Engineer: The target is a response regulator transcription factor from Pseudomonadota, possibly one domain of it: LTEREHDVLLRVAKGYTLPEIAVQLGLSRQTISDYVKNIYRKLNVSSRAEAALEAQRLGLFRSAASSAAMAR

The starting antibody Fv, numbered sequentially along each chain, is: VH: QVQLVQSGAEVKKPGSSVKVSCKASGYTSTDKIIHWVRQAPGQGLEWMGWIDIDEGVFQYNEKFKGRVTITADKSTSTAYMELSSLRSEDTAVYYCARFTKDRSYWGQGTTVTVSS VL: DIQMTQSPSSLSASVGDRVTITCKASQNIGKYLAWYQQKPGKAPKSLISSATSLDSGVPSRFSGSGSGTDFTLTISSLQPEDFATYFCQQSYRDPSTFGQGTKVEIK

Co-folded model of the target and the binder:
Amino acid sequence: LTEREHDVLLRVAKGYTLPEIAVQLGLSRQTISDYVKNIYRKLNVSSRAEAALEAQRLGLFRSAASSAAMAR
Amino acid sequence: QVQLVQSGAEVKKPGSSVKVSCKASGYTSTDKIIHWVRQAPGQGLEWMGWIDIDEGVFQYNEKFKGRVTITADKSTSTAYMELSSLRSEDTAVYYCARFTKDRSYWGQGTTVTVSS
Amino acid sequence: DIQMTQSPSSLSASVGDRVTITCKASQNIGKYLAWYQQKPGKAPKSLISSATSLDSGVPSRFSGSGSGTDFTLTISSLQPEDFATYFCQQSYRDPSTFGQGTKVEIK
Repeated sequence: LTEREHDVLLRVAKGYTLPEIAVQLGLSRQTISDYVKNIYRKLNVSSRAEAALEAQRLGLFRSAASSAAMAR
Repeated sequence: QVQLVQSGAEVKKPGSSVKVSCKASGYTSTDKIIHWVRQAPGQGLEWMGWIDIDEGVFQYNEKFKGRVTITADKSTSTAYMELSSLRSEDTAVYYCARFTKDRSYWGQGTTVTVSS
Repeated sequence: DIQMTQSPSSLSASVGDRVTITCKASQNIGKYLAWYQQKPGKAPKSLISSATSLDSGVPSRFSGSGSGTDFTLTISSLQPEDFATYFCQQSYRDPSTFGQGTKVEIK
């Protein structure tokens, strides 16, 4: 996944809606919709629940806390 | 069939407010985003913001923050744009629009004239 | 904000001419670029979406190309009904922004 796709996936997994993610990332609603479609295709999933589980299974979702610690 | 019908023309004095409505019909349940765009006479198009009619999530162009309020009534599929503290440079045609992957749909436009 | 700059701001052309209009974005917007036609007193009409995709019901003489920062709208053989103002729009980031327009006039 690209860096931007990862940002979107984390927010999808946290339960934010696509319009909310658009506001949070400063991207258009259309752009967010496209990112989600591409993420689901790349992960071979068809729902938010499946996407979150797949991200966790692959270790992509190693936690926002871990990512924040690494950025320090 | 996507259709956007706007409220009628308005003549306003400086310092007052205007509220324009946009009733949406015929679009899919997966995309209920209504955008507001204005065009001053002889000028280009200026994006004002959007709202998701179902979720109530919105975004404003920072240029209009403090003066613009964008709202929606889910039960009537109607979006509203209110612009306060009107000035003469707010004289414009105000459009609502829906942008999809394949095309855009535009309301007929609402002319707002601000004059003393 | 992403600035969209169109060139030229106006042009004069004859029926049958090939017309090209360019649009430059101040930053990479991928393919999130649309082209519109607008006639006086009318709402804009979409022509091209996603930089290159011809919108439904739009004549095939219209085409779009480009990605990233440089985009082109081409009218292969100008028709009488094509005299209008043309705008580009980026829809990659909010606020969405439009080019200043290109007026195509009869020579």

Analyst: All structures and outcomes here come from computational predictions, not measurements.

Engineer: How do heavy F58E, light S91D and light D94W together change affinity for the target?

Analyst: They are predicted to lower it. In the starting design, our baseline, heavy F58 grazes target V23, light S91 makes backbone hydrogen bonds to target S28 and T31, and light D94 pairs its backbone with that of target G26. The mutant has no reliable bound pose, so its new contacts are unknown.

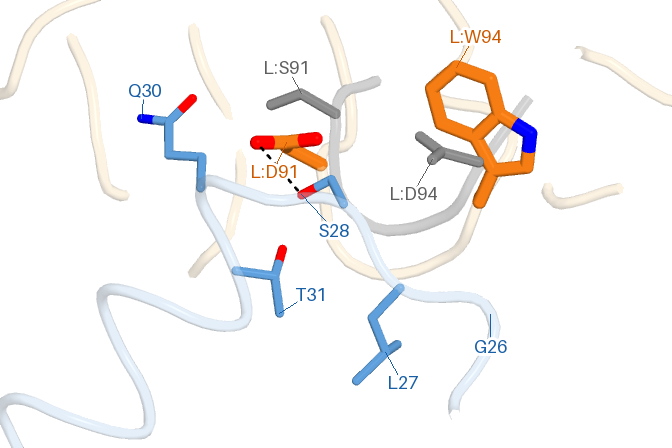
Light S91D and D94W near target G26, S28 and T31, with old side chains gray, new ones orange and target residues blue. In every panel, a dashed line is a polar contact in that particular model; the text counts only contacts that most of the models share.

Engineer: What is the expected binding outcome of heavy F58E and Q59N with light D94W?

Analyst: Diminished binding is expected. Heavy Q59, like heavy F58, only brushes target V23, so there is little direct contact to lose there. The mutant cannot be placed with confidence, which leaves the cause open.

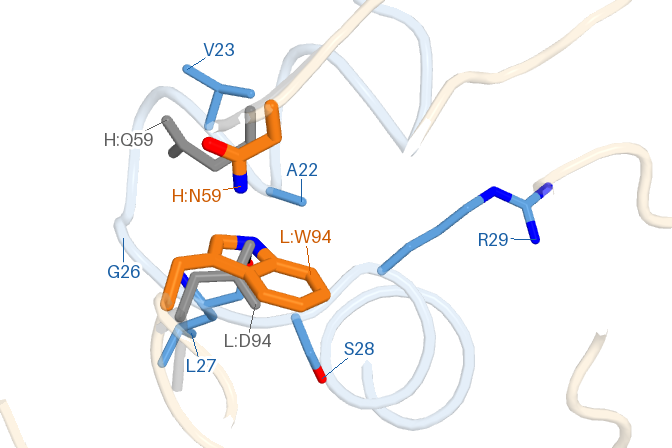
Light D94W and heavy Q59N near target V23, G26 and L27.

Engineer: How is the thermodynamic favourability of binding affected by just heavy F58E and light D94W?

Analyst: It goes down in the prediction, again without a dependable pose. This pair is enough to do harm, but I cannot separate the new charge at heavy 58 from the bulky ring at light 94, beside target G26.

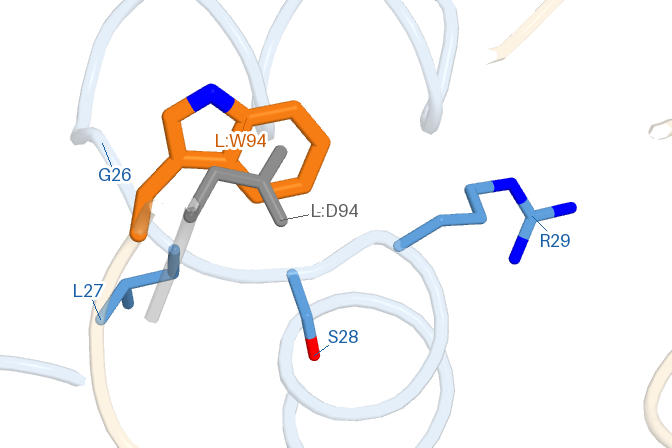
Light D94W overlaid on the baseline pose, with target G26, L27, S28 and R29.

Engineer: What do heavy W50F, light Y32T and light S91A do to affinity?

Analyst: Modelled affinity falls. Heavy W50 rests against target P19 and V23, while light Y32 covers target Q30, T31 and D34 and hydrogen-bonds to the last. Light S91 supplies its backbone bonds. The mutant's placement is uncertain, but shrinking both aromatic side chains plausibly sacrifices packing.

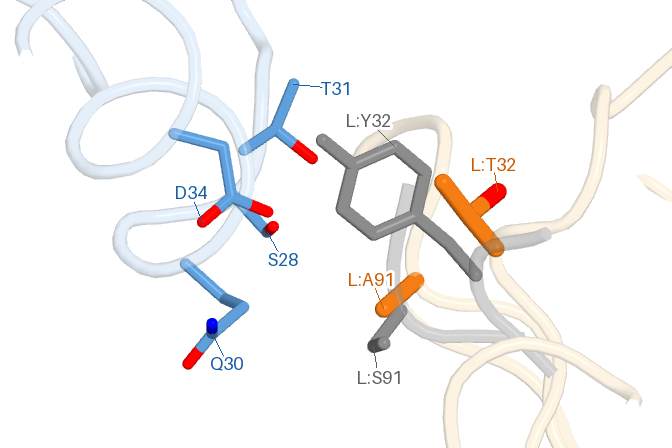
Light S91A and Y32T on the baseline pose, with target S28, Q30, T31 and D34.

Engineer: What binding outcome should I expect from light S91D with light D94W?

Analyst: Weaker predicted binding. The original residues hold target G26, S28 and T31 through backbone bonds, and no trustworthy arrangement emerges for their replacements. Light D94W has now lost with different partners, which makes it a suspect without isolating it.

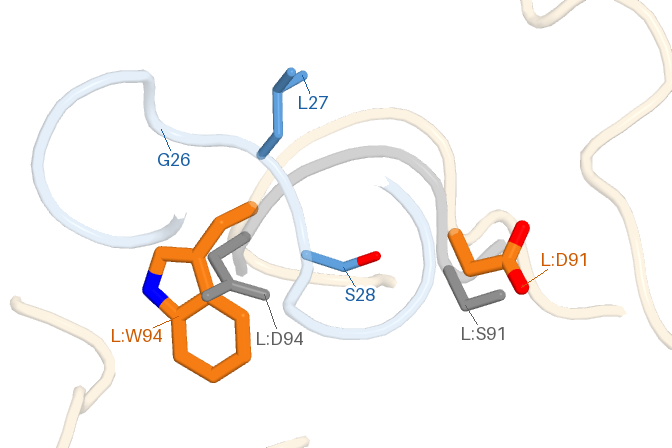
Light S91D and D94W on the baseline pose, beside target G26, L27 and S28.

Engineer: How does the favourability of binding respond to heavy F58W, light Y92N and light D94N?

Analyst: It is computed to drop, so the starting design remains the baseline. Light Y92 lies against target L27 and T31 and makes backbone bonds to target S28 and T31. Asparagine offers less packing surface, but with the pose unresolved, the replacements near target V23 and G26 could equally be responsible.

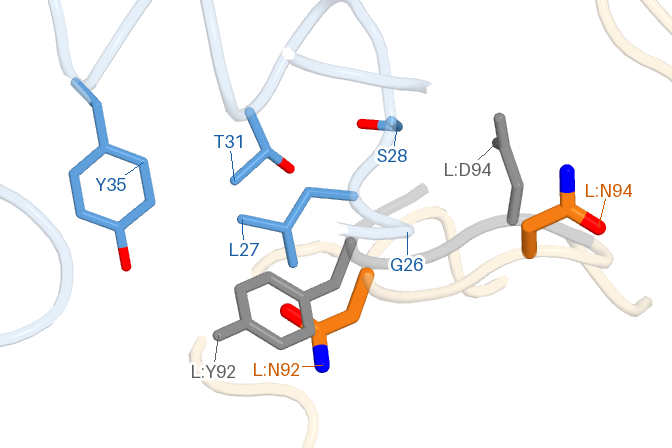
Light Y92N and D94N on the baseline pose, with target G26, L27, S28 and T31.

Engineer: How do heavy K101S, light S91Q and light D94Y change affinity?

Analyst: They raise predicted affinity greatly, and this mutant becomes the baseline. Heavy K101 sits near target K37, positive against positive; serine removes that pairing and lightly touches target Q30. Light Q91 keeps the backbone bond to target S28 and loses the one to T31, but its longer side chain packs against target Q30, with a hydrogen bond as well. Light Y94 trades the bond to target G26 for packing against target L27 and S28 and a hydrogen bond to the backbone of target R29.

Elsewhere, light K31 gains a salt bridge with target D34, and light Y92 adds a backbone bond to target S28. Less repulsion and closer packing may both help, though no single replacement can take the credit.

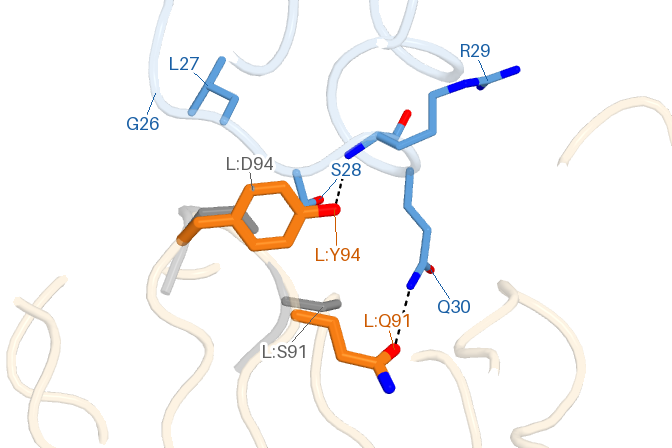
Light D94Y and S91Q with target L27, S28, R29 and Q30.

Engineer: What is the expected outcome of heavy S101K with light Y94W?

Analyst: Binding is predicted to diminish. The restored lysine makes a backbone bond to target Q30 but again approaches target K37. Light W94 still packs against target L27 and S28, yet bonds to the backbone at target G26 and L27 instead of R29. Renewed repulsion, the shifted bonds or both could explain the loss.

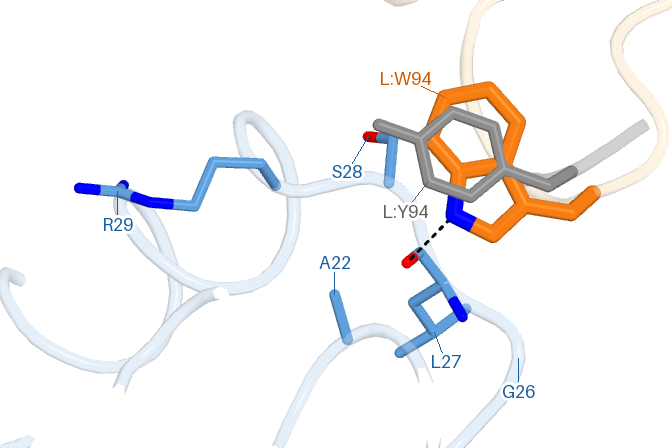
Light Y94W beside target G26, L27, S28 and R29.

Engineer: How is the favourability of binding affected by heavy I33M and T100I?

Analyst: It goes up in the prediction, and both replacements enter the baseline. Heavy I33 contacts target R29, whereas the longer, flexible methionine also reaches target P19. Heavy 100 only skims target Q30 before and after. The added nonpolar contact is a plausible explanation, although the two replacements arrive together.

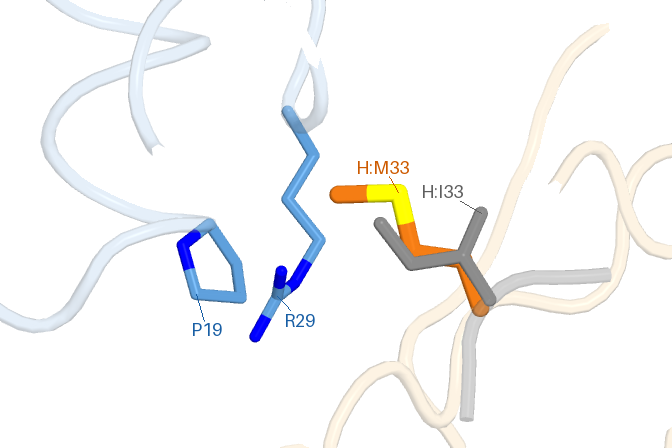
Heavy I33M with target P19 and R29.

Engineer: What happens to affinity with heavy F99Y and light Y94F?

Analyst: Predicted affinity falls sharply, and no convincing pose remains. Phenylalanine at light 94 lacks the hydroxyl that bonds to the backbone of target R29. Heavy F99 bonds to target Q30 through its own backbone, so an added hydroxyl might disturb how that loop sits. Either could contribute.

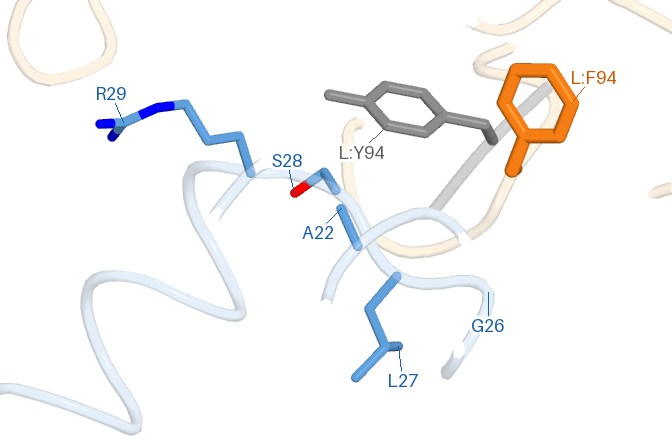
Light Y94F on the baseline pose, near target L27, S28 and R29.

Engineer: What binding outcome is expected for heavy I100Q with light Y92N?

Analyst: Modelled binding weakens. Heavy 100 stays in marginal contact with target Q30. Light N92 preserves the backbone bonds and adds a hydrogen bond to target T31, but loses the ring's packing against target L27 and T31. That suggests the extra polar bond does not repay the lost surface.

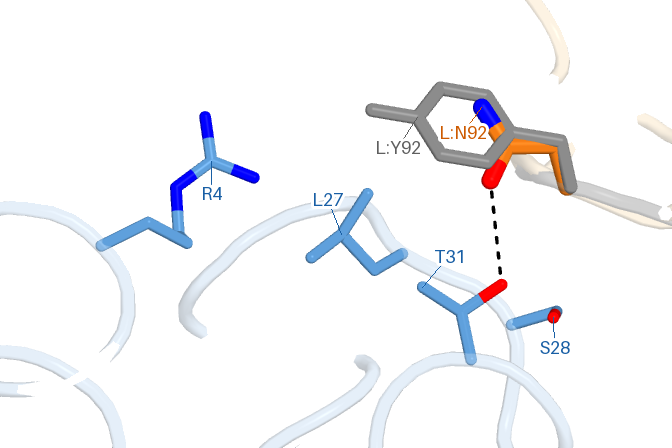
Light Y92N with target R4, L27, S28 and T31.

Engineer: How do heavy D31S, E55D and I100P affect the thermodynamic favourability of binding?

Analyst: It is predicted to go down steeply. In the baseline, heavy D31 packs against target R29 and forms a salt bridge with it, while heavy E55 hydrogen-bonds to target T17 and contacts T17 and P19. Serine removes a charge, aspartate shortens the reach, and proline constrains the loop near target Q30. All are possible causes, since the mutant has no reliable pose to inspect.

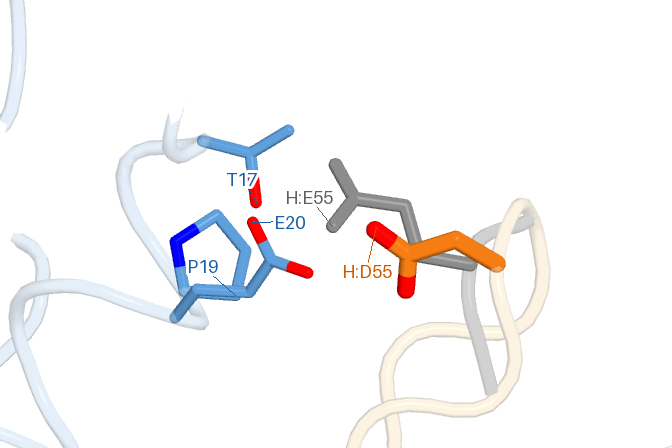
Heavy E55D on the baseline pose, with target T17, P19 and E20.

Engineer: How does heavy F99L with light K31S change affinity?

Analyst: It lowers computed affinity substantially. Heavy L99 keeps the backbone bond to target Q30, but light S31 loses the salt bridge to target D34 and finds no stable contact. Other contacts go too: heavy D31's packing against target R29, heavy M33's against target P19, and light Q91's hydrogen bond to target Q30. The pair appears to loosen the fit across both chains.

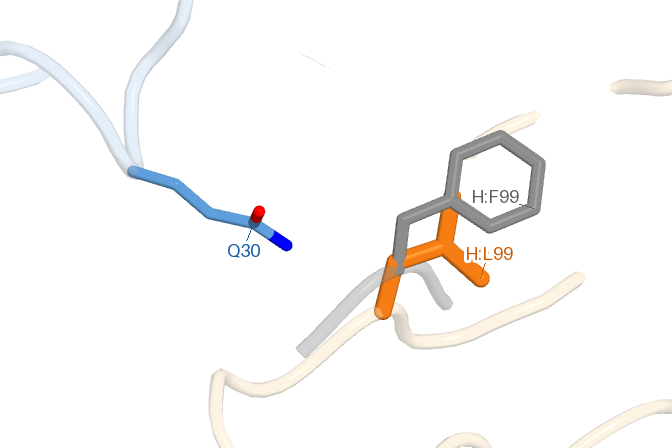
Heavy F99L beside target Q30.

Engineer: What should I expect from heavy S101T, light Y32I and light R93N?

Analyst: Much weaker predicted binding, with no dependable placement. Heavy S101 only grazes target Q30, and light R93 leans on target L27. Light Y32 has the broadest contact of these, spanning target Q30, T31 and D34. Isoleucine offers neither its flat ring nor its hydroxyl, which may account for part of the loss.

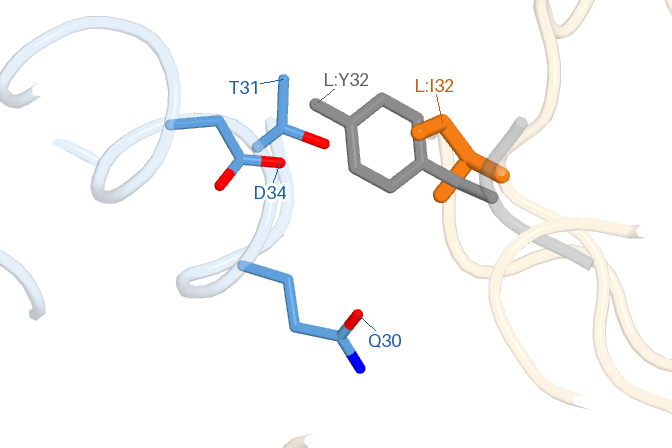
Light Y32I on the baseline pose, with target Q30, T31 and D34.

Engineer: How is the favourability of binding affected by heavy I100T and light Y92F?

Analyst: It is about unchanged in the prediction, so the baseline stays. Light F92 retains the packing against target L27 and T31 and all the backbone bonds, suggesting that the ring matters more than the hydroxyl. Heavy T100 still just brushes target Q30. This hints that heavy M33 supplied the earlier gain, though the present replacements could offset each other.

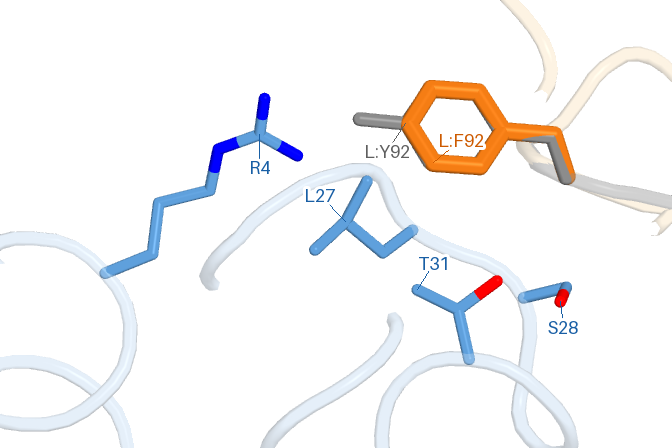
Light Y92F with target R4, L27, S28 and T31.

Engineer: Which design comes out best overall?

Analyst: The one carrying heavy I33M, T100I and K101S with light S91Q and D94Y. It has a confidently modelled interface and is predicted to bind far better than the start. Its sequence is: VH: QVQLVQSGAEVKKPGSSVKVSCKASGYTSTDKMIHWVRQAPGQGLEWMGWIDIDEGVFQYNEKFKGRVTITADKSTSTAYMELSSLRSEDTAVYYCARFISDRSYWGQGTTVTVSS VL: DIQMTQSPSSLSASVGDRVTITCKASQNIGKYLAWYQQKPGKAPKSLISSATSLDSGVPSRFSGSGSGTDFTLTISSLQPEDFATYFCQQQYRYPSTFGQGTKVEIK

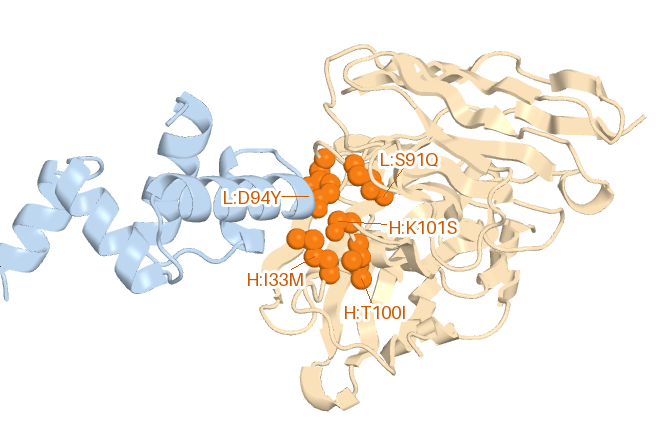
The final complex, with the target pale blue, the binder pale orange and side chains that differ from the start as orange spheres.

Engineer: What does this target want from a binder?

Analyst: The predictions favour aromatic packing and hydrogen bonds along target L27 to D34. That means tyrosine at light 32 and 94, tyrosine or phenylalanine at light 92, and glutamine at light 91 to reach target Q30. Around target P19 they favour nonpolar surface from heavy M33, W50 and V57, with heavy E55 reaching target T17. Charges are best matched, with heavy D31 facing target R29, light K31 facing target D34, and a small neutral residue at heavy 101, near target K37. Heavy 100 appears to accept isoleucine or threonine.

They disfavour mutants that strip the light-chain rings, break those salt bridges, put lysine at heavy 101, replace heavy F58 or F99, or use tryptophan or phenylalanine at light 94. Each of those warnings rests on combined replacements, so it is firmer for the combination than for any one position.